# Substitutions in a minibinder against ribonuclease P protein component 4

The starting design is a 64-residue, three-helix minibinder that lies across helices and strands of ribonuclease P protein component 4 from Thermoprotei.

Target: MVHLYKQALSRLRKGEKDLARRYIEIIIDISRRTRVKPPRYIKRGFCKKCHIPLIPGLTARVRIQSEGKGSRVVVTCLECGWIKRYMIKARRQES

Starting design: VSDRESVRVAEELLRGGPPSIFFAYIVAEAAVIGARRAGRLRPDSPLARVARRARRRWERAFNQ

Computed backbone of the complex, before any changes:
Amino acid sequence: MVHLYKQALSRLRKGEKDLARRYIEIIIDISRRTRVKPPRYIKRGFCKKCHIPLIPGLTARVRIQSEGKGSRVVVTCLECGWIKRYMIKARRQES
Amino acid sequence: VSDRESVRVAEELLRGGPPSIFFAYIVAEAAVIGARRAGRLRPDSPLARVARRARRRWERAFNQ
């Protein structure tokens, strides 16, 4: 699965978006057939709606929103508009 | 969100192990992109350092 993700990134860097999505779809299919889940950094590294690899400044907009004691990472897929919000545990500010 | 907060968030995420490395990478890279466009990116800044560290860890996770 790691090699397929690297291939998807390589194709995306060359502007071959459909081929990049195809590699991601193969990862998903292999995961289903083998019942082996991808590593979480791969699983989180693509859009769940359109299967494009999420790259800041290219295919994804990433913003941080400070919310009281915690922060929220907001990832927007620029290809299809899918939005994922990730809550980050609050960190104490000591100085 | 300030560059200082972006650095703190990215550093916390790097402490969280492999699942958090992706978030550390994308947070740091997004902040670097913004700082570069604004002309405030310094190569020796905490932002630049954490971004290089997060990128190296991200790439190491799938270059093996």
């Amino acid at each position: 699965m790691v090699h397929l993700y690297k291939q998807a990134l390589s194709r995306l860097r060359k502007g071959e978006k459909d081929l990049a999505r195809r590699y991601i779809e193969i990862i998903i299919d292999i995961s289903r057939r083998t019942r082996v889940k991808p590593p979480r950094y791969i699983k989180r590294g693509f859009c769940k709606k359109c299967h494009i690899p999420l790259i800041p400044g290219l295919t994804a907009r990433v913003r941080i929103q400070s919310e009281g004691k915690g922060s929220r990472v907001v990832v927007t897929c620029l290809e299809c508009g899918w939005i994922k919000r990730y809550m980050i545990k609050a960190r104490r500010q000591e100085s | 969100v300030s560059d200082r907060e972006s650095v703190r968030v990215a550093e916390e995420l790097l402490r969280g192990g492999p699942p958090s490395i992706f978030f550390a990478y994308i947070v740091a890279e997004a902040a670097v992109i913004g700082a570069r466009r604004a002309g405030r990116l310094r190569p020796d800044s905490p932002l630049a350092r954490v971004a290089r560290r997060a990128r190296r860890r991200w790439e190491r996770a799938f270059n093996q």

Binder helix 2 runs through the middle of the site, from target Arg44 to Pro56 and Val62. Helix 1 covers target Ile64 and Ile88 on the strands, while helix 3 meets the target helices around Tyr5 and Tyr41. All structures and effects here come from computational prediction, not measurement.

## The rim of the interface

G34R replaces a helix 2 glycine that has no consistent target contact. The prediction puts its effect on binding at about zero. Arg34 only grazes target Val62, and the start remains the baseline.

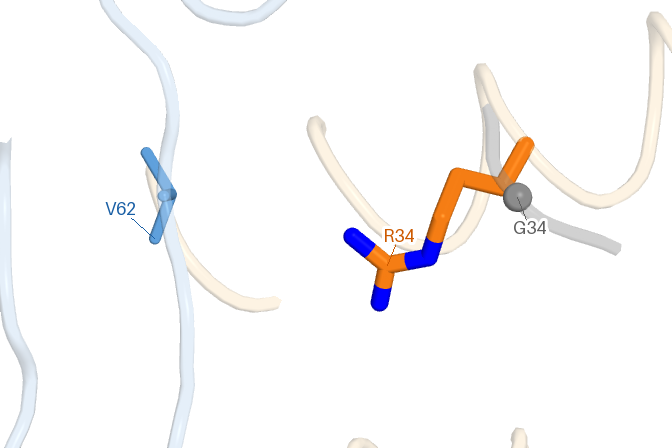
G34R beside target Val62, with the old side chain gray, the new one orange and target residues blue. In every panel, a dashed line is a polar contact in that particular model; the description keeps to bonds found in a majority of the models.

N63Q lengthens a side chain that hydrogen-bonds to target Lys6. The modelled outcome is a complex of unchanged stability. Gln63 loses the bond, which suggests it contributes little, and the substitution is not kept.

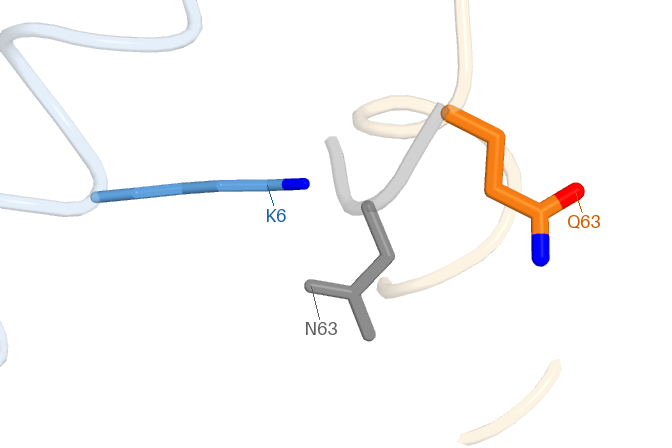
N63Q beside target Lys6.

E12Q and I33V come together, where Glu12 brushes target Arg91 and Ile33 rests on target Pro56. If they go ahead, the baseline is predicted to be merely matched, so it stays. Gln12 hydrogen-bonds to the backbone of target Lys89 and Val33 shifts to target Gly57, apparently an even trade.

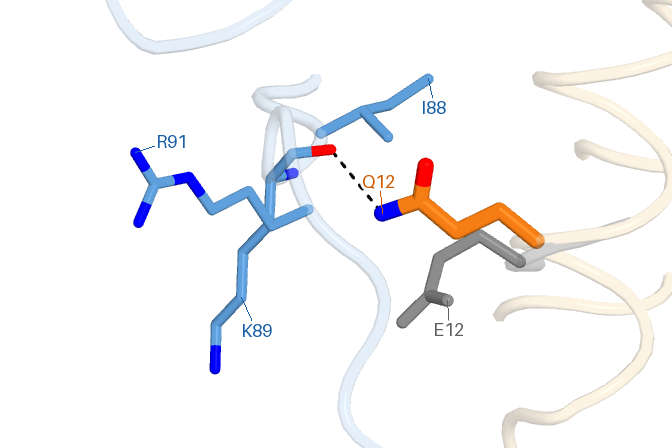
E12Q with target Ile88, Lys89 and Arg91.

## Hydrophobic contacts on the strands and helices

L13W and F62D replace a leucine lying against target Ile88 and a ring nestled among target Val2, Lys6, Leu9 and Tyr41. With both in place, binding is expected to decrease, and neither is kept. The binder can no longer be placed reliably. A charge in a largely hydrophobic patch could be responsible, as could the tryptophan's bulk.

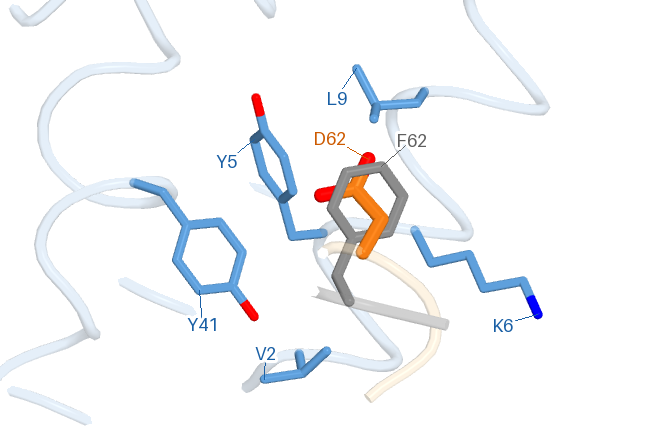
F62D with target Val2, Tyr5, Lys6, Leu9 and Tyr41.

F23L and I26M alter helix 2, where Phe23 contacts target Arg44 and Tyr86, and Ile26 contacts target Pro56 and Val62. What they do to predicted binding is strengthen it, making this design the baseline. Leu23 sits against target Val73 and Tyr86, and Met26 adds target Val75, although binder Glu5 loses its hydrogen bond to target Ser66. Flexible aliphatic side chains may fit these strands well, but neither substitution can be credited alone.

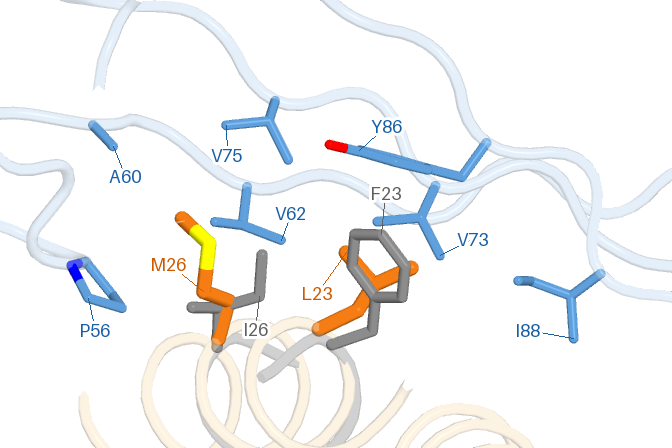
F23L and I26M with target residues including Pro56, Val62, Val73, Val75 and Tyr86.

S6L replaces a helix 1 serine that just reaches target Ile64. Its computed effect on binding is neutral, so Ser6 stays. Leu6 does settle against Ile64, but contacts around target Tyr41 rearrange, possibly cancelling any gain.

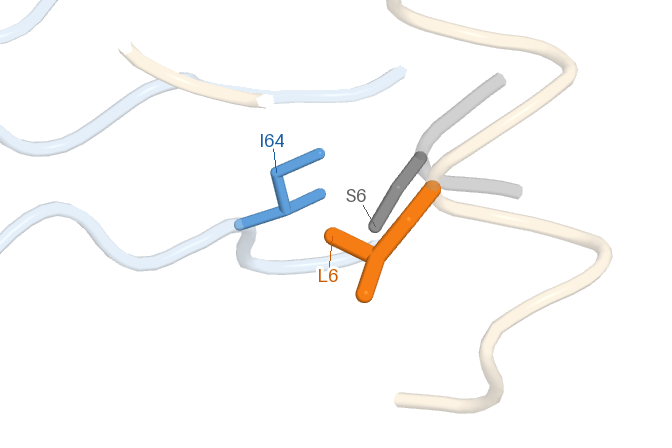
S6L beside target Ile64.

F62W enlarges the helix 3 ring, which now touches target Val2, Tyr5 and Lys6. The predicted outcome leaves the complex about as stable as before, and the baseline stands. Trp62 exchanges target Lys6 for Leu9 and Tyr41, while binder Ala61 leaves Tyr41, so the extra bulk seems only to redistribute packing.

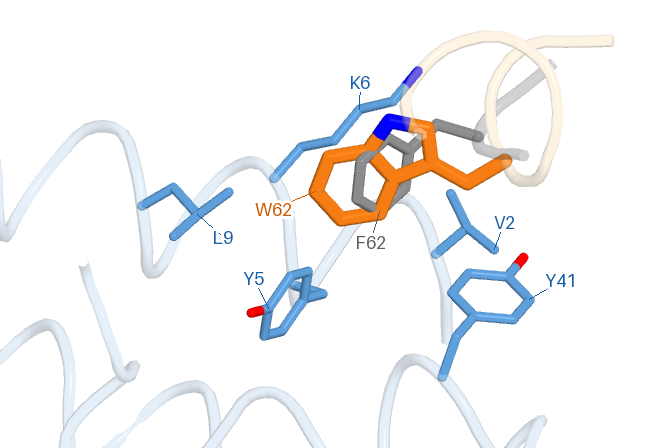
F62W with target Val2, Tyr5, Lys6, Leu9 and Tyr41.

## The strand around target Arg63

V1Q changes the binder's first residue, which leans on target Ile64, and comes with G34R at the still unengaged glycine. If the pair goes ahead, the baseline is predicted to be far outperformed, and both are carried forward.

Gln1 and Arg34 both lie against target Arg63. Despite that nearby positive charge, Arg34 hydrogen-bonds to the backbone of target Val62, and binder Glu5 regains its bond to target Ser66. These contacts plausibly secure the strand. Since G34R alone is neutral in the starting design, the gain may come from Gln1, from the pairing, or from how Arg34 fits the altered helix 2.

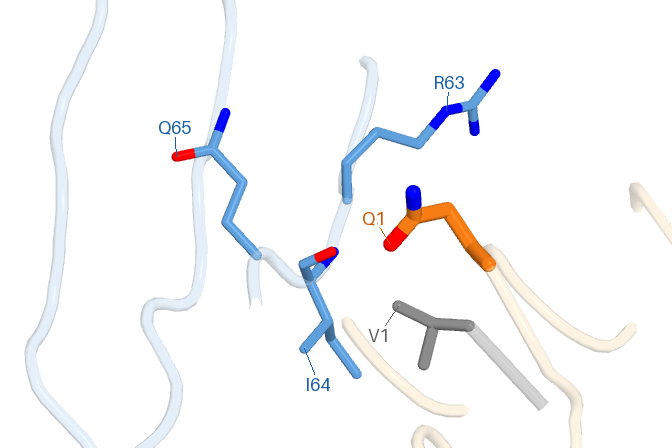
V1Q with target Arg63, Ile64 and Gln65.

## The target's helical face

F22W enlarges a helix 2 ring lying over target Arg44 and Gly45. In this design, binding is expected to stay level, so Phe22 remains. Trp22 adds target Tyr86, but binder Met26 and Arg34 each give up some packing, which may offset it.

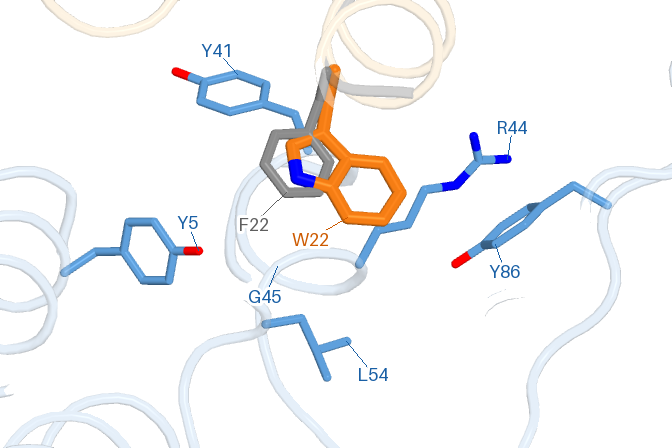
F22W with target residues including Arg44, Gly45 and Tyr86.

F62L removes the ring that currently contacts target Val2, Tyr5, Lys6 and Tyr41. What this does to modelled binding is strengthen it, and Leu62 joins the baseline. It packs only against target Tyr5, so the contacts do not explain the gain.

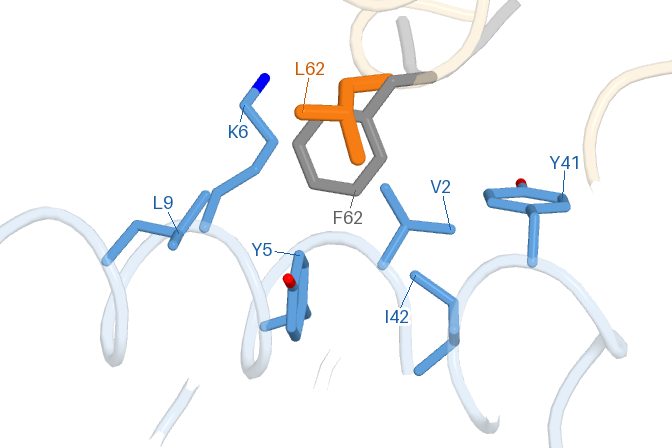
F62L with target residues including Val2, Tyr5, Lys6 and Tyr41.

## Across the target's strands

E5L replaces a helix 1 glutamate that rests on target Ile64 and hydrogen-bonds to target Ser66 and Ser71. Its predicted effect on binding is unfavorable, and Glu5 stays. Leu5 keeps the Ile64 contact but cannot bond to the serines, the likely cost.

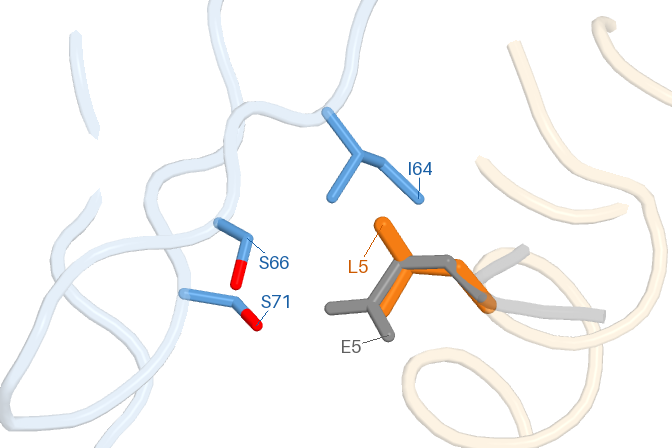
E5L with target Ile64, Ser66 and Ser71.

L23Y and M26I revisit helix 2, where Leu23 touches target Tyr86 and Met26 touches target Leu54, Pro56 and Val62. The computed outcome is a similarly stable complex, and the baseline holds. Both new residues reach target Val75, Tyr23 adds target Arg44, and Ile26 loses target Leu54. An aromatic residue at position 23 thus seems acceptable in this combination.

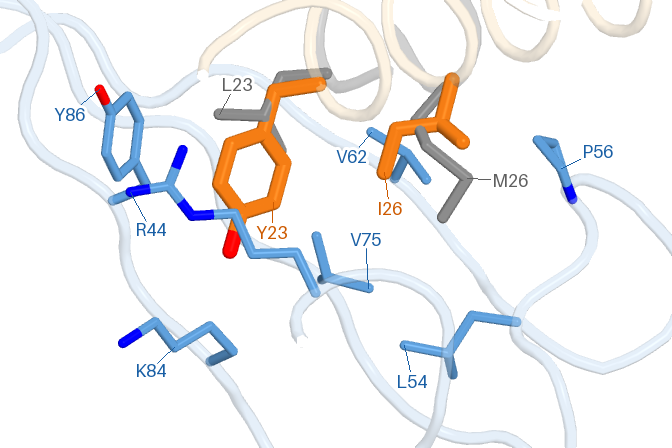
L23Y and M26I with target residues including Arg44, Pro56, Val62, Val75 and Tyr86.

## Around target Tyr41

A61V enlarges a helix 3 alanine that only skims target Tyr41. If it goes ahead, the baseline is predicted to be outperformed, so Val61 is adopted. It packs against the tyrosine, probably filling space that alanine leaves open.

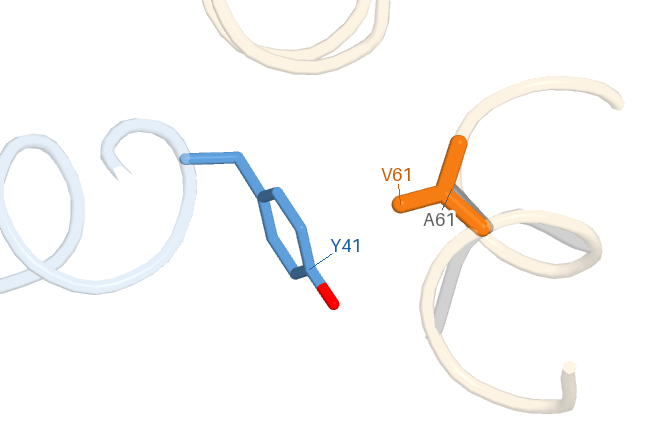
A61V beside target Tyr41.

P19A and V61I change a proline against target Arg40 and Arg44, and the valine against target Tyr41. Once both are included, binding is expected to stay level, and neither is retained. Ala19 preserves the proline's contacts, including a backbone hydrogen bond to Arg44, and both new residues touch Tyr41. That conservation may explain the tie.

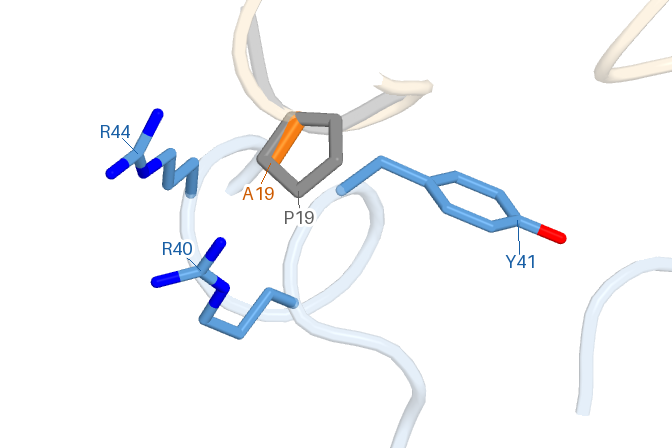
P19A with target Arg40, Tyr41 and Arg44.

P18D replaces a proline early in helix 2 that sits against target Tyr41. What it does to predicted binding is weaken it, so Pro18 stays. Asp18 hardly reaches the ring, and binder Pro19 loses its packing against target Arg44. A carboxylate is probably a poorer partner for the aromatic surface.

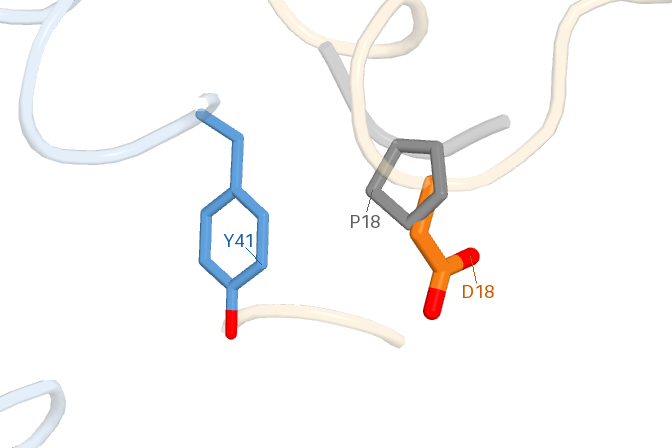
P18D beside target Tyr41.

## Target Val62 and the N-terminal helix

A30W and L62W replace an alanine against target Val62 and a leucine against target Tyr5. The predicted outcome is a strongly destabilized complex, and both are dropped. Trp30 spreads over target Gly57, Arg61 and Val62 and bonds to the Val62 backbone, while binder Arg34 loses its bond there and Glu5 loses target Ser71. Trp62 moves to target Lys6 and Leu9. Crowding at position 30 may disturb the polar contacts, but Trp62 could share the blame.

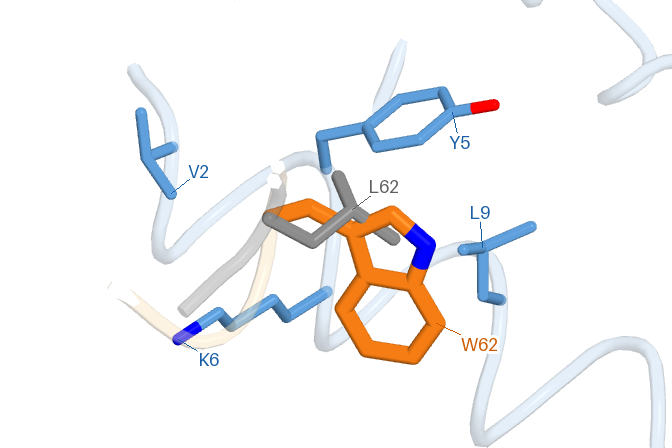
L62W with target Val2, Tyr5, Lys6 and Leu9.

## The whole interface

The best design carries V1Q, F23L, I26M, G34R, A61V and F62L. It has a confidently modelled interface and is predicted to bind far better than the start.

Final design: QSDRESVRVAEELLRGGPPSIFLAYMVAEAAVIRARRAGRLRPDSPLARVARRARRRWERVLNQ

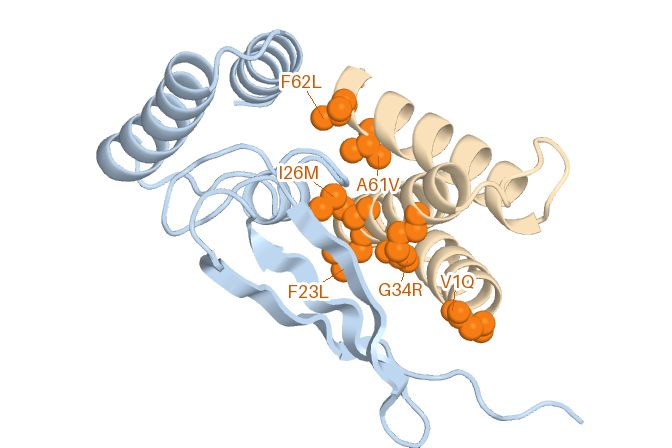
The final complex, with the target pale blue, the binder pale orange and side chains that differ from the start as orange spheres.

The predictions favor a hydrophobic helix 2, with Leu23 and Met26 covering target Tyr86, Leu54, Pro56 and Val62, although tyrosine with isoleucine does about as well. Along the strands they favor polar partners: Glu5 for target Ser66 and Ser71, and Arg34, paired with Gln1, for the backbone of target Val62. On the helical face they favor modest nonpolar side chains, with Pro18 and Val61 against target Tyr41 and Leu62 against target Tyr5.

Extra bulk at binder positions 6 and 22 brings no predicted benefit. The predictions argue against leucine at 5 and aspartate at 18, and against combining Trp13 with Asp62 or Trp30 with Trp62.